# Fitting an antibody to a helix and its neighboring loops

How does an antibody grip a surface where charged side chains, exposed backbone and small hydrophobic patches lie side by side? This site on a HIT domain-containing protein from Actinomycetes, made of a short helix and nearby loops, poses that problem. Covering the hydrophobic parts also takes water away from their polar neighbors, which then need new partners.

Target sequence: MTTLFSRIIAGELPGRFVWQDPEIVAFLSIAPLRPGHTLVVPRREVDRWTDADGALLARCFEVAQAIGQGVQRAWNAPRAGLVIAGFEVPHLHIHVAPVWDMSDFDFSKAKQEEDQSAMDEAAAKLRAALLELGYEQAGDFGPGV

Starting antibody Fv: VH: EVQLVESGGGLVQPGGSLRLSCAASGFDIDDHAIHWVRQAPGKGLEWVASILTDSDSTSYADSVKGRFTISADTSKNTAYLQMNSLRAEDTAVYYCARFSYNDSTYWGQGTLVTVSS VL: DIQMTQSPSSLSASVGDRVTITCRASQSIYNFLAWYQQKPGKAPKLLIYSASSLASGVPSRFSGSRSGTDFTLTISSLQPEDFATYYCQQIYSEKVTFGQGTKVEIK

The predicted pose of the binder on its target:
Amino acid sequence: MTTLFSRIIAGELPGRFVWQDPEIVAFLSIAPLRPGHTLVVPRREVDRWTDADGALLARCFEVAQAIGQGVQRAWNAPRAGLVIAGFEVPHLHIHVAPVWDMSDFDFSKAKQEEDQSAMDEAAAKLRAALLELGYEQAGDFGPGV
Amino acid sequence: EVQLVESGGGLVQPGGSLRLSCAASGFDIDDHAIHWVRQAPGKGLEWVASILTDSDSTSYADSVKGRFTISADTSKNTAYLQMNSLRAEDTAVYYCARFSYNDSTYWGQGTLVTVSS
Amino acid sequence: DIQMTQSPSSLSASVGDRVTITCRASQSIYNFLAWYQQKPGKAPKLLIYSASSLASGVPSRFSGSRSGTDFTLTISSLQPEDFATYYCQQIYSEKVTFGQGTKVEIK
């Protein structure tokens, strides 16, 4: 069964990408906890992070670390938060967001449908921060991303 | 220009088999999901199956699961629908399509499959 | 599976009439809904994508709107070439589903 995230990667559904490499992509959550809330996703479909091989997990966390640096820089946040939950989409994804306190981890407070212009602004801001940090993987995603 | 061209439709007896082809041009099928949608005479549109070659994943409607197999040959830029154990209710025009959240949606012209004694 | 409940199944209207067709999704599909027009013997033609965006080459008398899981196609002033069958489609799920269709006939 094709997952929602594989369809986003293939362009059937929209994604605001902020990272791409041969194994891992990252794109903004459409229901963000905070502006810049990003999903780090392996291209390979695996449901539970506990079923993923160690090398894949290591790559996911390396990208999550880079995204974390980017969100802290872009939003001047004291910390980047990281969560793996996996209940809604059966495709491994790591949530990375700028956070200021523990209430920022409350998914019941996530904006259920963020404004499209706000999403565009957040994507541009995060991409710029990642490029300034030296991550070329954050560049040039083409039109519609 | 993006085009999808179906072929392989025809008359087949119940219990028989048929393979449809969907030849793509103007894009690589390994970059996009390809869908089959059918329409029985005088009826609405019914999704049948999809393939996303890049993630090696397929999906099927319950009405065809176990009888139909979607596949792709990326060297020929062509998707296929293998239809086995055909029934009278499988009679339809079969379309292949590429869908998108934006204006990049394309349909083939359709190929007629008739399952009749 | 996501059910798309389309209404009415048919309607009769005169040239110049305002026509509305509705679809209701059984769950949130965000704005991932398309509207198609289909004439006999032809493949469906995209009218509206992303719930409210007009496809290229489609006359401006067609419009789409969304309220939660309720979606509406409007033809502001029906023309002779608009007598056709109309379908909504959701693409949020990989099992893409269609409404049952609305046949628009001349009164």

Every statement about binding here comes from a prediction of the interface, so both structures and outcomes are computed, not measured. Residues are numbered sequentially along each chain, without an antibody numbering scheme. Each mutant is made from, and compared with, the incumbent, the best design so far.

## The heavy-chain loops and light-chain CDR3

The first mutant combines heavy-chain Ser59 to Tyr with light-chain Ile91 to Gln. It ranks far lower than the start. Originally, the serine hydrogen-bonds to the backbone of target Thr2, while the isoleucine rests against target Leu13 and bonds through its backbone to target Arg7. The mutant cannot be placed reliably on the target, so its contacts offer no explanation.

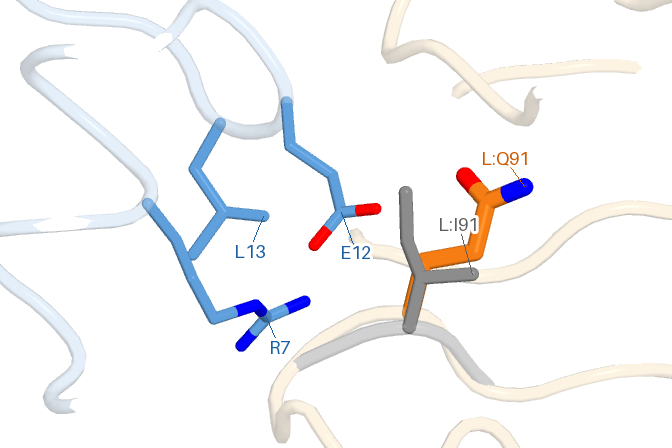
Light-chain Ile91 to Gln is overlaid on the earlier pose near target Arg7, Glu12 and Leu13, with the old side chain gray, the new one orange and target residues blue. Throughout, dashed lines are the polar contacts of just the one model drawn; the discussion ignores those that don't recur across predictions.

With heavy-chain Ser55 to Arg and Tyr101 to Leu, predicted binding is far weaker. In the incumbent, the serine hydrogen-bonds to target Glu45, and the tyrosine covers target Leu13 and Pro14 while pairing backbones with Glu12. Again no trustworthy pose emerges, and either mutation could be responsible.

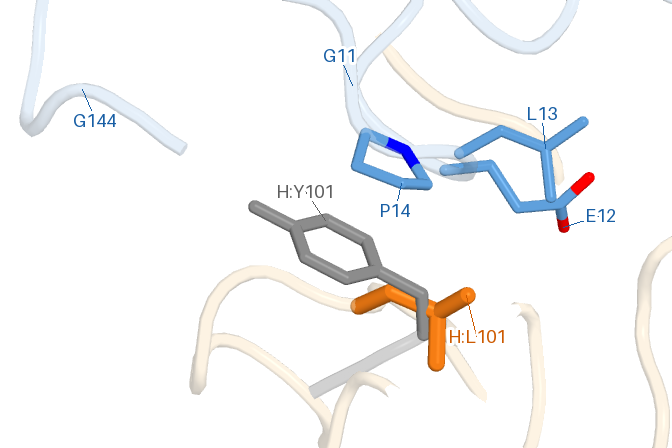
Heavy-chain Tyr101 to Leu is shown with target Glu12, Leu13 and Pro14.

Heavy-chain His32 to Lys, together with heavy-chain Ser55 to Val, ranks higher and gives a new incumbent. Where histidine only grazes target Ala10, lysine donates a hydrogen bond to its backbone. Valine trades serine's hydrogen bond for packing against target Ser6 and Glu45. Heavy-chain Ser57 and light-chain Glu94 also gain bonds to the backbone of target Thr2. Exposed carbonyls at a helix end generally suit lysine, though the two mutations share the credit.

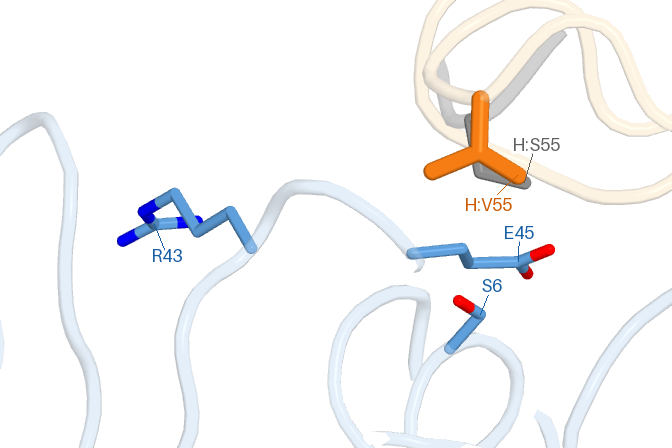
Heavy-chain Ser55 to Val is shown beside target Ser6, Arg43 and Glu45.

## The CDR3 loops around target Arg7 and Leu13

Pairing heavy-chain Ser100 to Ala with light-chain Glu94 to Leu makes predicted binding much weaker. Alanine lacks the hydroxyl that bonds to the backbone of target Gly11. Leucine touches target Thr2 and Thr3, but gives up glutamate's bond to the Thr2 backbone and its packing against Met1 and Arg7. Removing these polar partners is a plausible cause.

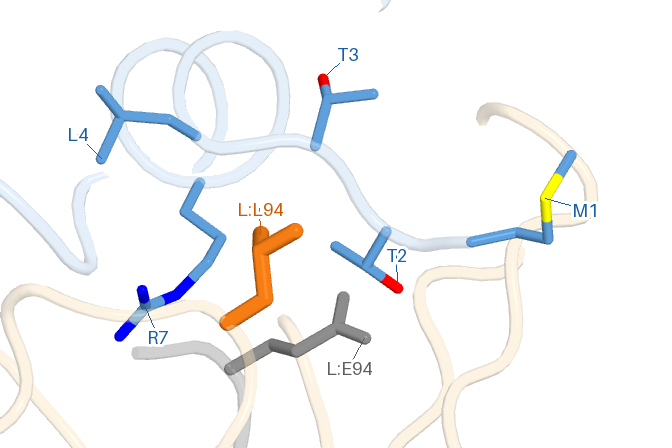
Light-chain Glu94 to Leu appears with target Met1, Thr2, Thr3 and Arg7.

A mutant carrying light-chain Ile91 to Val and Ser93 to Ala ranks lower. Both positions keep their backbone hydrogen bonds to target Arg7, but the shorter valine no longer reaches target Leu13. Lost hydrophobic bulk may be the cost, despite new packing between heavy-chain Tyr101 and target Glu12.

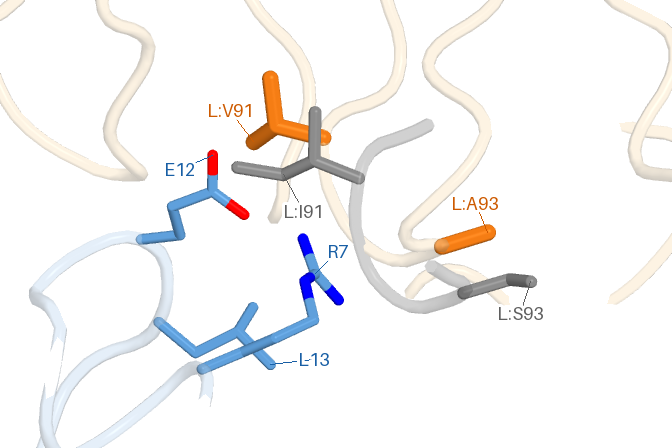
Light-chain Ile91 to Val and Ser93 to Ala are drawn with target Arg7, Glu12 and Leu13.

Next come heavy-chain Ala33 to Val, heavy-chain Tyr101 to Trp and light-chain Tyr92 to Leu. Predicted binding is stronger, and all three are carried forward. Valine presses against target Glu12, which alanine hardly reaches. Tryptophan keeps the backbone pairing with Glu12 and offers a broader ring to target Leu13 and Pro14. Leucine loses tyrosine's contact with target Leu4 but retains the backbone bond to Arg7. Fuller packing by the heavy chain may explain the gain, but no mutation is tested alone.

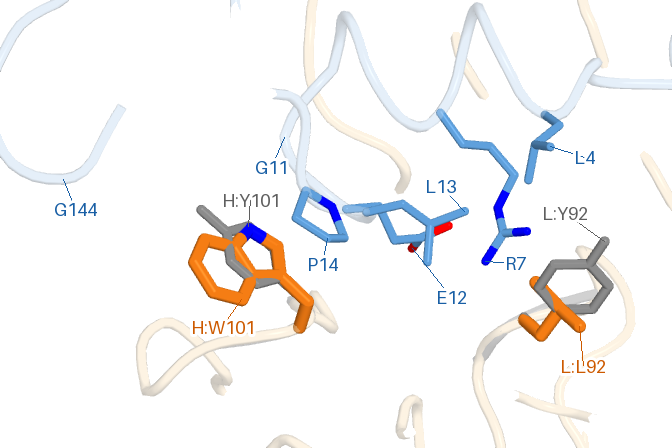
Heavy-chain Tyr101 to Trp and light-chain Tyr92 to Leu are shown with target Leu4, Arg7, Glu12, Leu13 and Pro14.

Combining heavy-chain Ser100 to Tyr with light-chain Ile91 to Glu and Ser93 to Tyr gives a mutant that ranks far lower. The heavy-chain tyrosine lies against target Gly11 without serine's hydrogen bond, and heavy-chain Lys32 loses its bond to target Ala10. Glutamate abandons the packing with target Leu13, probably leaving a charge where a hydrocarbon fits better. Light-chain position 93 remains at the fringe of target Arg7.

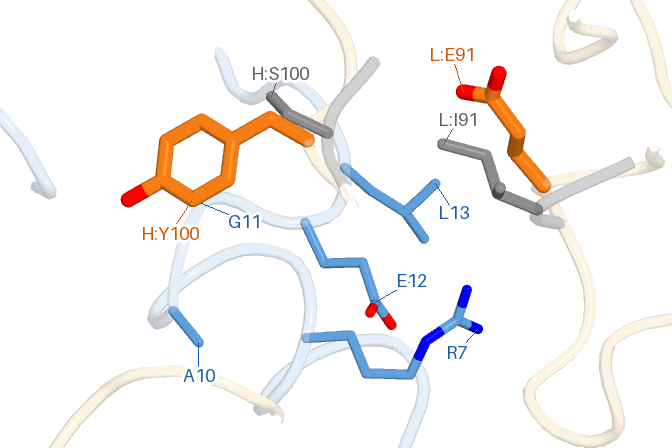
Light-chain Ile91 to Glu and heavy-chain Ser100 to Tyr appear with target Arg7, Ala10, Gly11 and Leu13.

Light-chain Phe32 to Leu and Val96 to Ile yield stronger predicted binding, and this mutant becomes the incumbent. Leucine keeps phenylalanine's contact with target Pro14 but not with Leu13. Isoleucine just brushes target Arg7, whereas valine has no consistent contact. Elsewhere, heavy-chain Thr58 gains a backbone pairing with target Met1. These changes do not clearly explain the improvement.

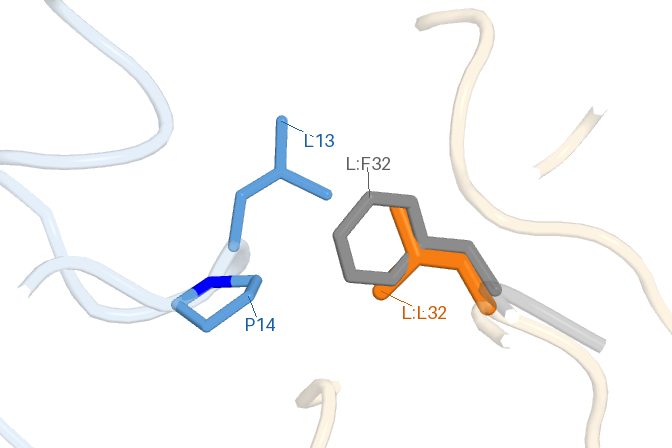
Light-chain Phe32 to Leu is shown next to target Leu13 and Pro14.

With heavy-chain Phe99 to Gly and light-chain Ile96 to Leu, the design ranks lower. Neither position makes much contact before or after, yet the bonds from heavy-chain Lys32 to target Ala10 and from heavy-chain Thr58 to target Met1 disappear. The phenylalanine may support the loops in a way that flexible glycine cannot.

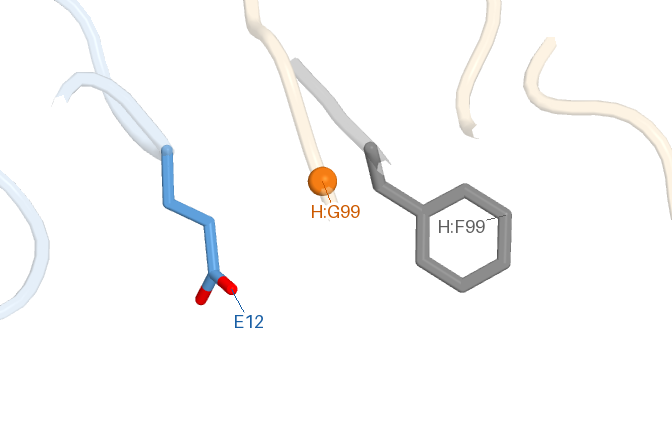
Heavy-chain Phe99 to Gly is drawn with target Glu12.

## Heavy-chain CDR2 and the target helix

Heavy-chain Leu52 to Arg, paired with light-chain Ile91 to His, leaves predicted binding far weaker. Leucine spans target Thr2, Ser6 and Ala10, whereas arginine packs only against Ser6, hydrogen-bonding to it and to the backbone of target Arg43. Histidine exchanges packing with target Leu13 for a bond to the Glu12 backbone. Heavy-chain Asp31 even gains a salt bridge to target Arg43, but heavy-chain Lys32 and Ser57 lose hydrogen bonds, and light-chain Tyr30 leaves target Ile30. The new polar contacts apparently cannot repay the disrupted fit.

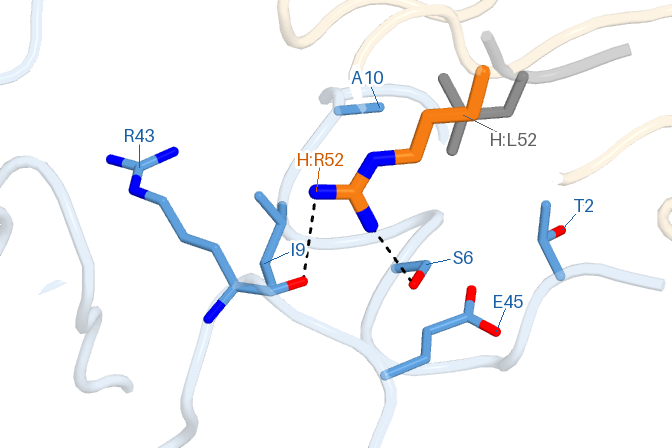
Heavy-chain Leu52 to Arg is shown among target Thr2, Ser6, Ala10 and Arg43.

Another mutant joins heavy-chain Leu52 to Asp and Val55 to Ile with light-chain Ile91 to Thr. It ranks much lower. Aspartate scarcely meets the patch that leucine covers, and threonine loses target Leu13. The new isoleucine adds target Thr2 to valine's contact with Glu45, but this seems too little to offset making two hydrophobic positions polar.

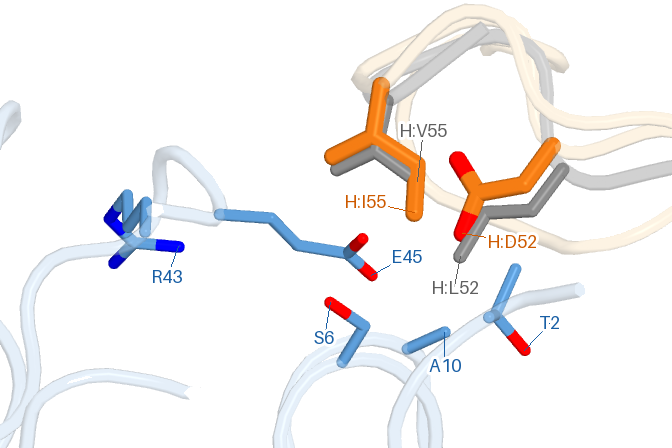
Heavy-chain Val55 to Ile and Leu52 to Asp appear with target Thr2, Ser6, Ala10 and Glu45.

After heavy-chain Leu52 to Ser and Trp101 to Glu, predicted binding is much weaker. Of leucine's contacts, serine retains only a faint one with target Thr2. Glutamate still lies against target Leu13 and Pro14, and pairs its backbone with Gly11 as well as Glu12. The uncovered helix is a likely cost, as is a charged group replacing a broad ring over hydrophobic residues.

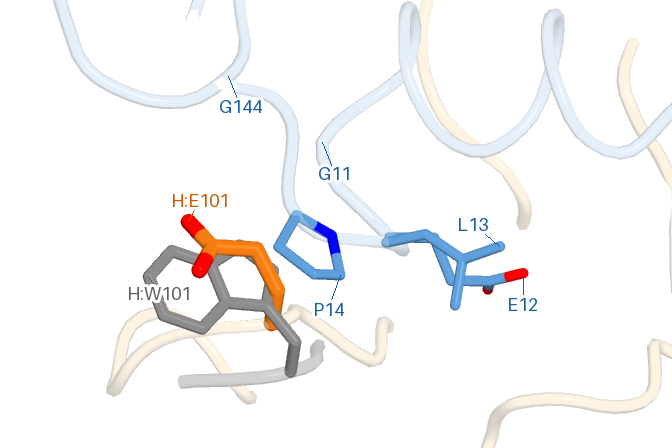
Heavy-chain Trp101 to Glu is drawn with target Gly11, Glu12, Leu13 and Pro14.

## Around the target's N-terminus, Arg7 and Glu12

Light-chain Leu92 to Arg and Ser93 to Gly leave the ranking about level, so the incumbent stays. Arginine keeps the backbone bond to target Arg7 and adds packing with Leu4, while glycine turns a slight contact with Arg7 into a backbone bond. Light-chain Glu94, however, loses its bond to target Thr2 and its packing against Arg7. Gains and losses may cancel.

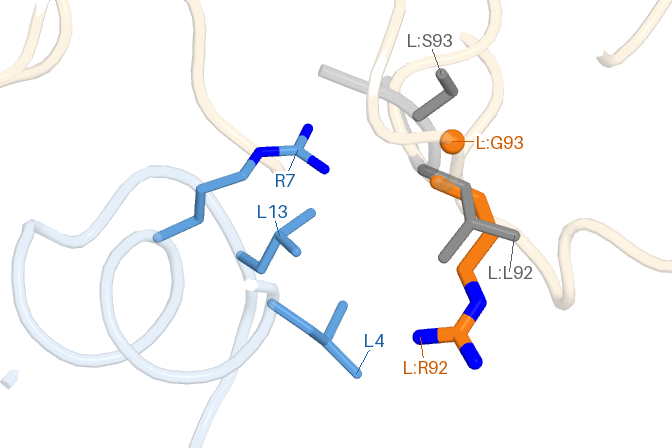
Light-chain Leu92 to Arg and Ser93 to Gly are shown with target Leu4, Arg7 and Leu13.

With heavy-chain Ser57 to Thr and light-chain Glu94 to Gln, predicted binding is essentially unchanged, and neither is kept. Threonine still hydrogen-bonds to target Thr2, but lacks serine's bonds to the Met1 and Thr2 backbone and gains packing against Met1. Glutamine reproduces glutamate's contacts, suggesting that shape and hydrogen bonding matter more there than charge.

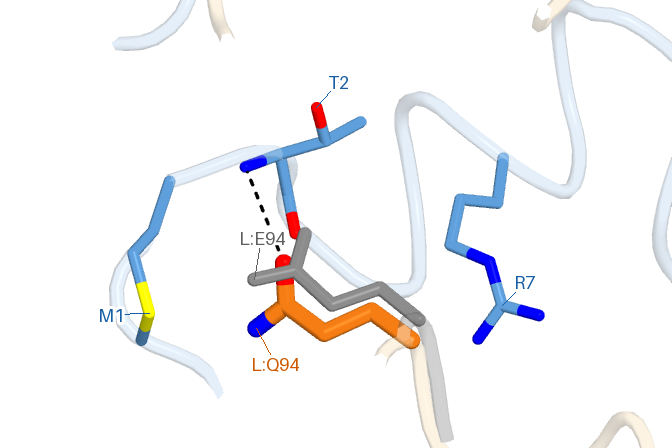
Light-chain Glu94 to Gln appears beside target Met1, Thr2 and Arg7.

Heavy-chain His35 to Lys plus light-chain Ile91 to Leu ranks about even with the incumbent and does not replace it. Lysine turns histidine's hydrogen bond with target Glu12 into a salt bridge, perhaps offset by repulsion from nearby target Arg7. Leucine keeps the backbone bond to Arg7 and packs against Glu12 instead of Leu13. Hydrophobic bulk at this position may therefore matter more than the particular contact.

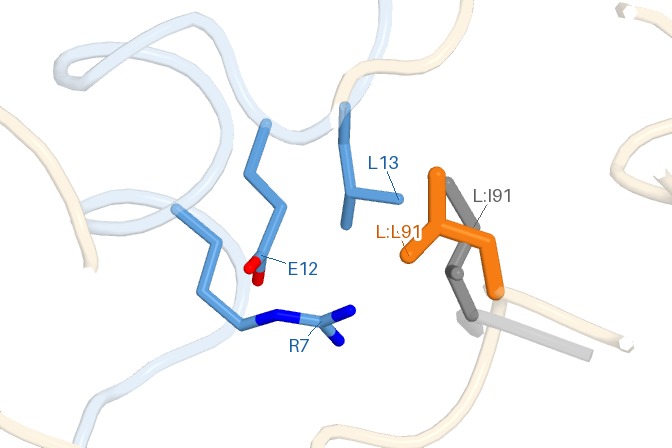
Light-chain Ile91 to Leu is drawn with target Arg7, Glu12 and Leu13.

## The whole interface

The best design carries heavy-chain His32 to Lys, Ala33 to Val, Ser55 to Val and Tyr101 to Trp, with light-chain Phe32 to Leu, Tyr92 to Leu and Val96 to Ile. It ranks far higher than the start, and its interface is predicted with confidence.

Final sequence: VH: EVQLVESGGGLVQPGGSLRLSCAASGFDIDDKVIHWVRQAPGKGLEWVASILTDVDSTSYADSVKGRFTISADTSKNTAYLQMNSLRAEDTAVYYCARFSWNDSTYWGQGTLVTVSS VL: DIQMTQSPSSLSASVGDRVTITCRASQSIYNLLAWYQQKPGKAPKLLIYSASSLASGVPSRFSGSRSGTDFTLTISSLQPEDFATYYCQQILSEKITFGQGTKVEIK

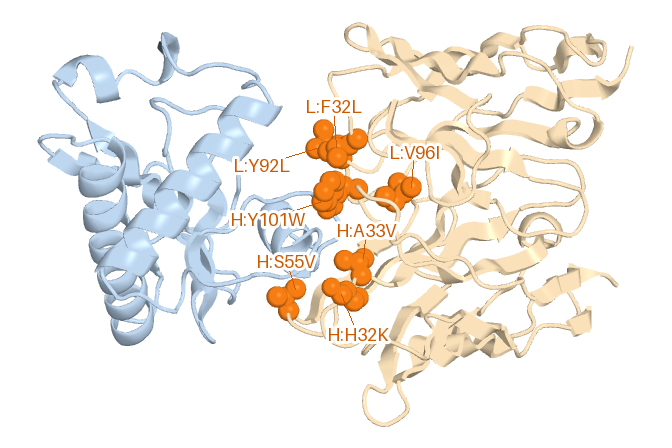
The final complex shows the target in pale blue and the antibody in pale orange, with side chains that differ from the start as orange spheres.

Because the mutations come in groups, preferences at single positions are inferences. The predictions favor hydrophobic cover: heavy-chain Leu52 over target Thr2, Ser6 and Ala10, a large aromatic at heavy-chain 101 over target Leu13 and Pro14, and isoleucine or perhaps leucine at light-chain 91. Valines at heavy-chain 33 and 55 add compact packing against target Glu12 and Glu45.

They also favor polar partners for the target's backbone: heavy-chain Lys32 for Ala10, heavy-chain Ser100 for Gly11, and glutamate or glutamine at light-chain 94 for Thr2. A small hydroxyl side chain suits heavy-chain 57, and a hydrogen-bond donor at heavy-chain 35 meets target Glu12. Light-chain 92 holds target Arg7 through its backbone and accepts varied side chains. Light-chain Tyr30 and Arg66 contact target Glu113, though neither is tested by mutation.

The predictions disfavor polar or charged replacements at heavy-chain 52 and light-chain 91, removal of the serine at heavy-chain 100, and loss of the rings at heavy-chain 99 and 101. On this surface, an added hydrogen bond or salt bridge is not expected to make up for lost hydrophobic packing.